Target, a bacterial RelE/ParE family toxin: MTGKKKAGRSLDILWSDRAKDDLAAIGDYIAADNPRAAMQWVDKLISDIERAAAMPLAGRIVPEYADRRDIREVFRRTYRIVYRVRDEAIEVLTIFEGHRVFPEEAIDREK

Starting nanobody, numbered sequentially: QVQLVESGGGSVQAGGSLRLSCAASGKTFSLKAMGWFRQAPGKEREGVAALNIKYDIPYYADSVKGRFTVSLDNAKNTVYLQMNSLKPEDTALYYCAADTRSTPNPGYLDNADYWGQGTQVTVSA

Predicted complex (target, then binder):
Amino acid sequence: MTGKKKAGRSLDILWSDRAKDDLAAIGDYIAADNPRAAMQWVDKLISDIERAAAMPLAGRIVPEYADRRDIREVFRRTYRIVYRVRDEAIEVLTIFEGHRVFPEEAIDREK
Amino acid sequence: QVQLVESGGGSVQAGGSLRLSCAASGKTFSLKAMGWFRQAPGKEREGVAALNIKYDIPYYADSVKGRFTVSLDNAKNTVYLQMNSLKPEDTALYYCAADTRSTPNPGYLDNADYWGQGTQVTVSA
Repeated sequence: MTGKKKAGRSLDILWSDRAKDDLAAIGDYIAADNPRAAMQWVDKLISDIERAAAMPLAGRIVPEYADRRDIREVFRRTYRIVYRVRDEAIEVLTIFEGHRVFPEEAIDREK
Repeated sequence: QVQLVESGGGSVQAGGSLRLSCAASGKTFSLKAMGWFRQAPGKEREGVAALNIKYDIPYYADSVKGRFTVSLDNAKNTVYLQMNSLKPEDTALYYCAADTRSTPNPGYLDNADYWGQGTQVTVSA
């Protein structure tokens, strides 16, 4: 049984505690007005992350850390989804609205 | 097609702990979220906690953050609610709910596809 190919395989997805909290907070914010829309929005954000796991280097290098080719982002409307590329996974670091100050504490540059 | 069975309810004194269980059976492969809802007599129903099943991402109502923990046993398709530092205002009928969409907030289990019958939690002063 050696027919398993790596082509088209997505990397594993790891979630930082901050990214989990960010997703919950985004959902709470939207849900205050429209609970059904909040559920759909969360599903779309997760789908965006799953697409990033399939093509990790297609995400934009984060301008705030332009010297880090391993720190990437994808967008959903005004939200930035920031992740780190590792050998066998992407690690979701933060999800936030793009007009806000970049949450630099989400990035551990030494690790 | 999915059935939810709650257990673990009961009576406890304030400051105590209880652990609720919700076992899912049937066509569980379609579920993306499971969680807990509660309703006290004379009060509006409220979402308590929810979990994204695939990524183990929890969501909590503000009233229970830091005291309650939702978790998943993947092998048993069972979601738990660990309730610590219980207060009389936590007294309610607790419902398990499950949905085929991810939920960003436990309050959205109002729209959930599947519901349990509920388990009573009573916290005495």

The site was mostly helical, with hydrophobic target residues (L23, M39, V42, I46) among charged ones (K20, D28, R36, D43, E50), plus I13 and W15 on a strand. The nanobody approached it through CDR2 and CDR3. All structures and binding changes here were computed, not measured.

## Round 1: K54R/Y55P

With K54R/Y55P installed, predicted binding was far weaker. In CDR2, K54 had formed a salt bridge with target E50, while Y55 hydrogen-bonded to E50 and packed against target I13, W15 and I46. The variant had no reliable pose. Arginine keeps the charge, so proline seemed the likelier culprit.

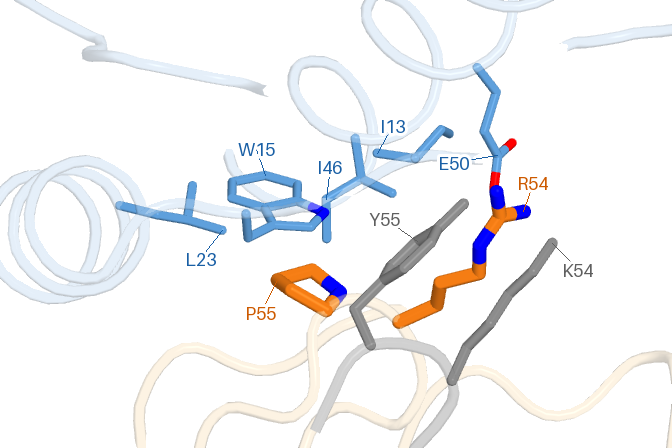
K54R/Y55P near target W15 and E50, with old side chains gray, new ones orange and target residues blue. Here and below, any dashes link polar atoms that lie close in one sampled model; the discussion ignores those that don't recur across predictions.

## Round 2: R101Y/S102D

The binding outlook for R101Y/S102D was strongly negative, with no dependable docking. In CDR3, R101 had lain against target M39, near the like-charged R36, and S102 had hydrogen-bonded to target D43. Aspartate may have replaced that pairing with repulsion.

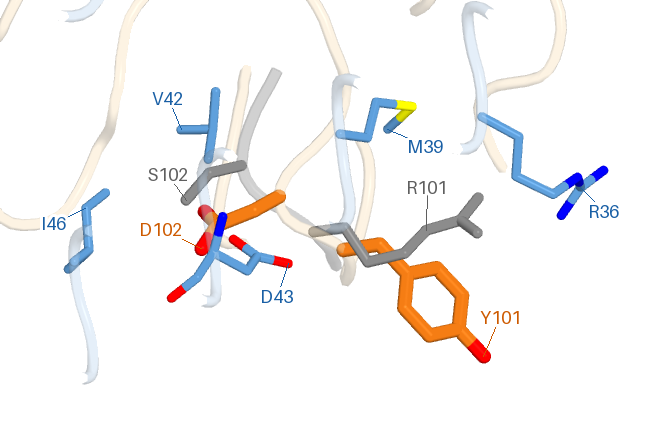
R101Y/S102D on the earlier pose, near target R36, M39 and D43.

## Round 3: N52L/P104K

Binding-wise, N52L/P104K was predicted to be badly impaired. N52 (CDR2) had grazed target I46, and P104 (CDR3) had rested on target V42. The new pose was uncertain, but lysine plausibly suited that hydrophobic surface poorly.

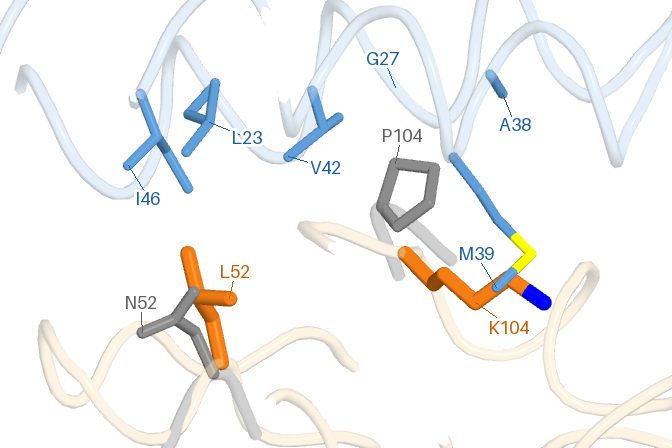
N52L/P104K on the earlier pose, near target V42 and I46.

## Round 4: Y55P/N111Y

Y55P/N111Y was a weaker predicted hit than the baseline and could not be placed reliably. N111 (CDR3) had only brushed target R36, so losing Y55's ring and hydroxyl probably mattered more.

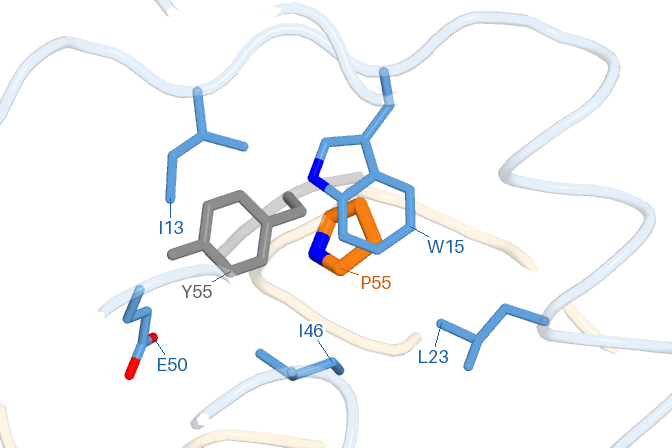
Y55P near target I13, W15, I46 and E50.

## Round 5: P104D/Y108S

With P104D/Y108S, the nanobody was modelled as a far inferior binder, lacking a settled pose. CDR3's Y108 had covered target A31, P35 and M39, a span too broad for serine. Aspartate also brought charge to a position that had faced target V42. Either could have hurt.

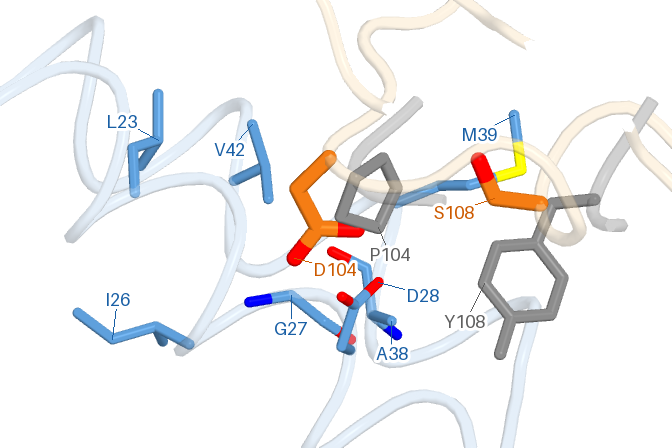
P104D/Y108S on the earlier pose, near target M39 and V42.

## Round 6: N52Y/P104L

The outlook for N52Y/P104L was positive, and it became the baseline. Y52 packed against target I46, which asparagine had scarcely reached. L104 lost proline's contact with target V42, and binder R101 no longer sat near target R36. Better hydrophobic cover and less repulsion may both have helped, though neither substitution was tested alone.

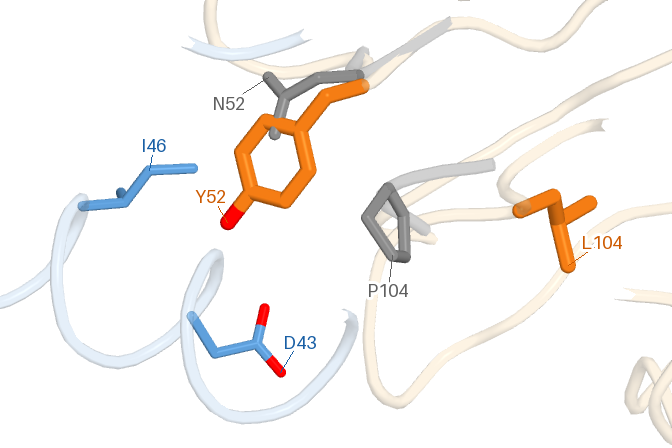
N52Y/P104L near target D43 and I46, with the old binder laid onto the new pose.

## Round 7: Y55M/Y108W

Predicted binding was severely impaired by Y55M/Y108W, and no trustworthy pose emerged. Methionine lacks the hydroxyl Y55 had offered target E50, while tryptophan may have been too bulky for Y108's place on target P35 and M39.

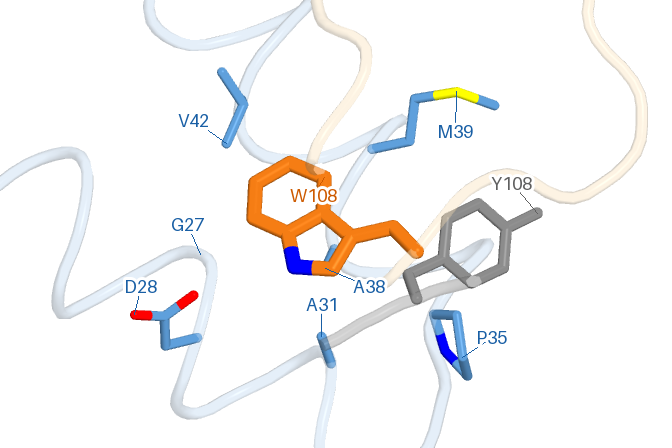
Y108W near target A31, P35 and M39.

## Round 8: N105T/D110E

N105T/D110E was a comparable predicted hit, so the baseline stayed. In CDR3, position 105 traded a hydrogen bond to target D28 for packing on target A31, apparently an even exchange. Neither acid at 110 made steady target contact.

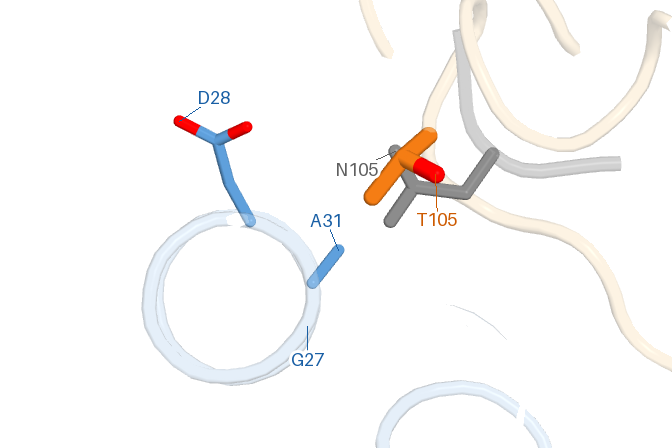
N105T near target D28 and A31.

## Round 9: Y59R/Y108N

With Y59R/Y108N installed, expected binding fell sharply and the docking became uncertain. Y59 (CDR2) had lightly touched target A24 and D28. Arginine might have complemented D28, but small, polar asparagine probably could not replace Y108 on target P35 and M39.

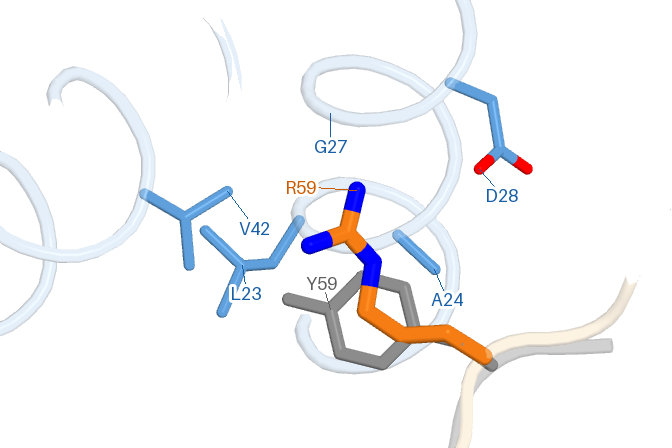
Y59R near target A24 and D28.

## Round 10: Y55M/D56W

The forecast for Y55M/D56W was strongly negative, without a credible pose. D56 (CDR2) had made a backbone hydrogen bond with target K20. Tryptophan added bulk and removed an acid beside that lysine, though losing Y55 might have been enough.

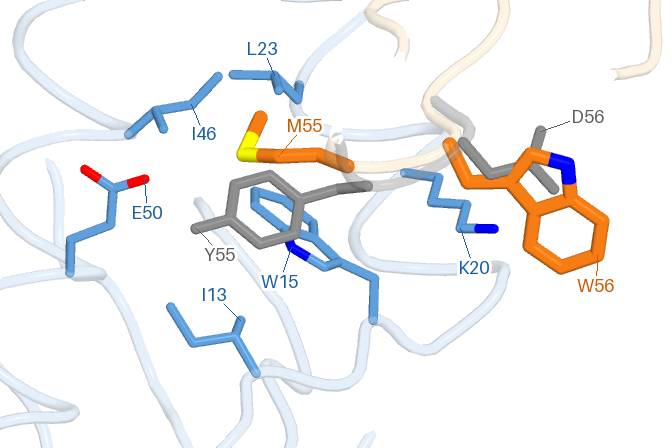
Y55M/D56W on the earlier pose, near target W15, K20 and E50.

## Round 11: I57T/S102D

Binding-wise, I57T/S102D was computed to be much worse, with its placement unresolved. I57 (CDR2) had packed against target W15, K20 and L23, and S102 against target M39. Threonine offered less hydrophobic surface, and aspartate again risked repelling target D43.

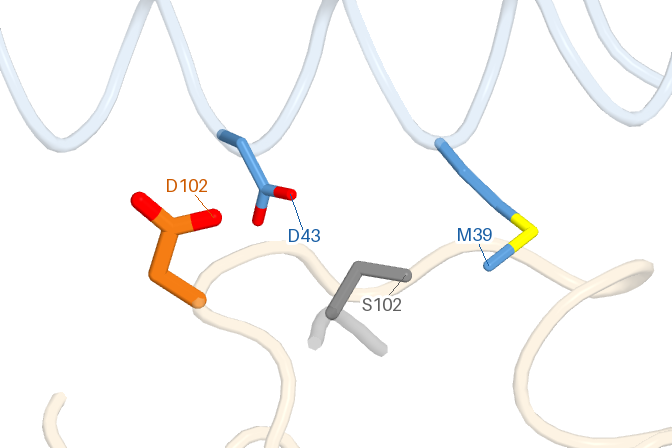
S102D on the earlier pose, near target M39 and D43.

## Round 12: I57Y/N105M

I57Y/N105M was a far weaker predicted hit and gave no reliable complex. N105's hydrogen bond to target D28 had appeared dispensable in round 8, so tyrosine fitting poorly into I57's niche by target W15 was the likelier cause.

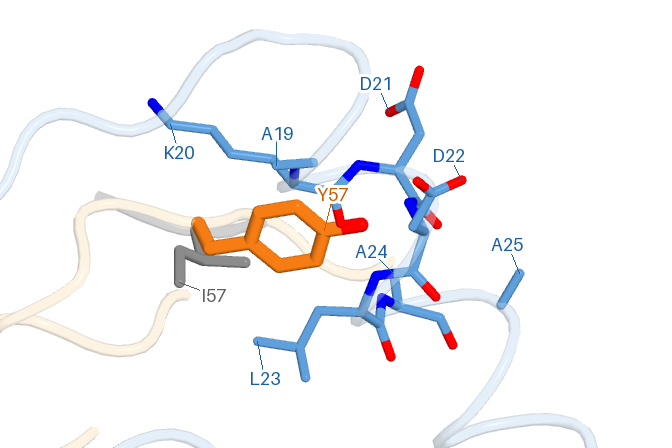
I57Y on the earlier pose, near target K20, L23 and A24.

## Round 13: D56E/N105G

With D56E/N105G, the nanobody was predicted to be a superior binder, and it became the baseline. E56 only grazed target K20, where D56 had made a backbone hydrogen bond, and G105 gave up the bond to target D28. The contacts did not explain the gain.

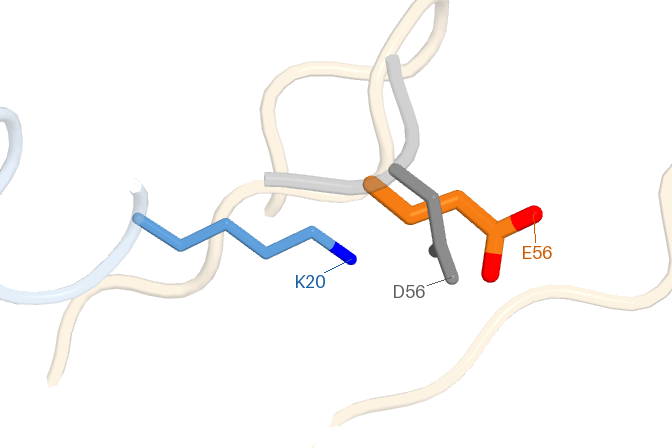
D56E beside target K20.

## Round 14: K54G/P58V

The binding outlook for K54G/P58V was very poor, with no convincing pose. Glycine removed the lysine that had paired with target E50, while P58 had barely reached target A24. Both substitutions might also have loosened CDR2.

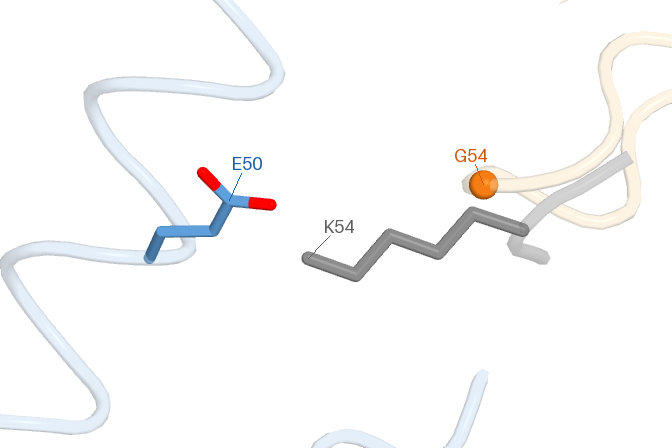
K54G on the earlier pose, beside target E50.

## Round 15: I57A/Y59N

Modelled binding was greatly impaired for I57A/Y59N, and the pose was indeterminate. I57 had been resting on target W15 and K20, and Y59 on target A24. Shrinking both presumably stripped too much packing from CDR2.

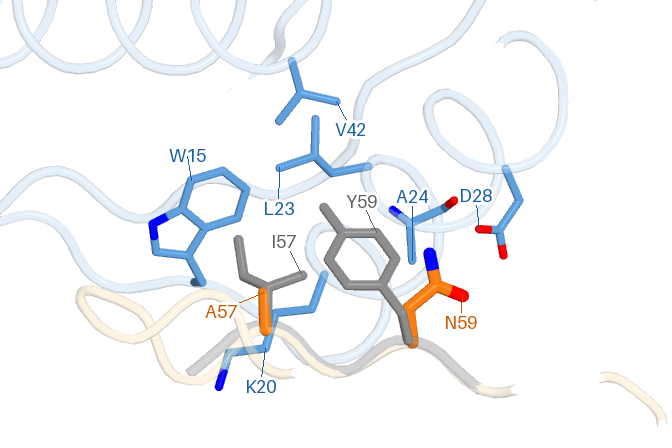
I57A/Y59N on the earlier pose, near target W15, K20 and A24.

## Round 16: Y55M/I57E

Y55M/I57E was a much weaker predicted hit, again without dependable docking. Both original residues had packed against target W15. Glutamate might have paired with target K20, but charge beside the tryptophan and the loss of Y55's bond to target E50 probably outweighed that.

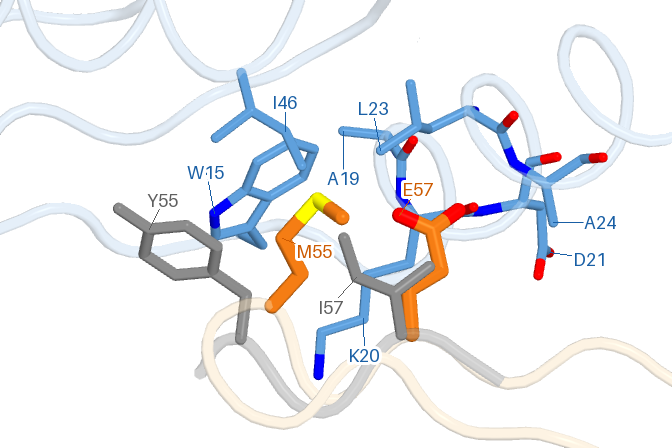
Y55M/I57E on the earlier pose, near target W15 and K20.

## Round 17: K54P/T103F

With K54P/T103F installed, the prediction was for an inferior binder. In CDR3, T103 had packed on target V42; F103 added target L23, and binder L104 reached target M39. However, P54 lost the salt bridge to target E50 and may have strained CDR2, apparently offsetting the extra packing.

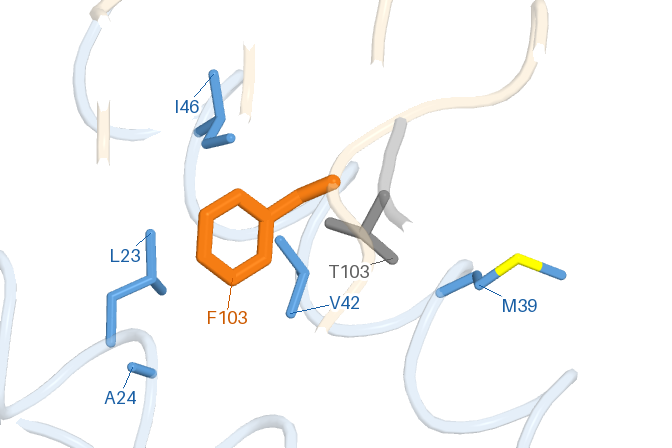
T103F near target L23, M39 and V42.

## Round 18: T103F/G107F

The outlook for T103F/G107F was strongly positive, and both substitutions were kept. F103 extended threonine's contact with target V42 to L23 and I46, and made a backbone hydrogen bond with target D43. Binder L104 now packed on V42 too. Position 107 (CDR3) made no steady target contact before or after, so F103 looked like the main contributor, although F107 could have shaped the loop. K54's salt bridge to target E50 disappeared here as well, suggesting that its loss alone did not explain round 17.

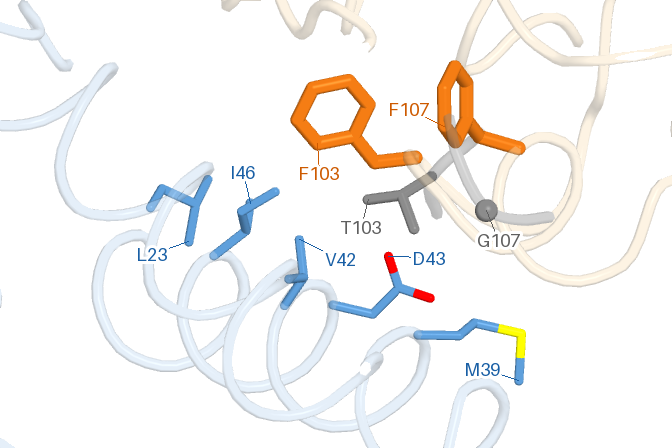
T103F/G107F near target L23, V42, D43 and I46.

## The resulting design

The best design carried N52Y/D56E/T103F/P104L/N105G/G107F and was predicted to bind far better than the start, with a confidently modelled interface.

Final sequence: QVQLVESGGGSVQAGGSLRLSCAASGKTFSLKAMGWFRQAPGKEREGVAALYIKYEIPYYADSVKGRFTVSLDNAKNTVYLQMNSLKPEDTALYYCAADTRSFLGPFYLDNADYWGQGTQVTVSA

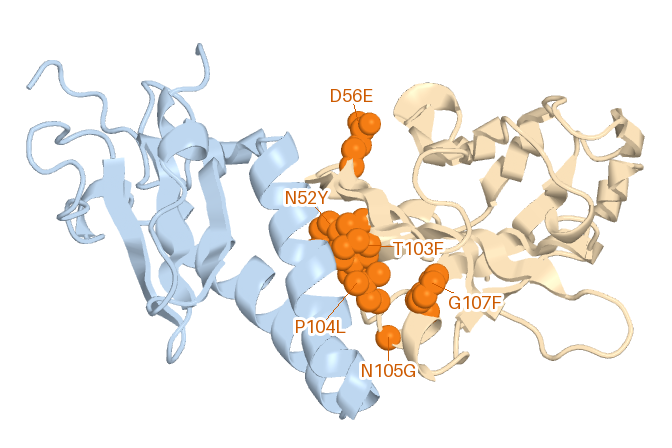
The final complex, with the target pale blue, the binder pale orange and side chains differing from the start as orange spheres.

## What this target wants

The predictions favored hydrophobic cover over the target's L23, V42 and I46, supplied by aromatic Y52 and F103 alongside L104.

They also favored keeping three binder residues. Y55 packed on target I13 and W15 and hydrogen-bonded to E50. Branched, aliphatic I57 fitted against target W15, K20 and L23. Y108 spanned target A31, P35, A38 and M39 and hydrogen-bonded to the G27 backbone. Every variant replacing one of these fared worse, although each carried a second substitution.

Polar contacts completed the modelled interface: small, neutral S102 with target D43, Y59's hydroxyl with target D28, and a backbone bond between E56 and target K20. Position 105 tolerated threonine or glycine. The predictions argued against charge at binder positions 57 and 104, aspartate at 102, and proline at 54 or 55, with the same caution that all were tested in pairs.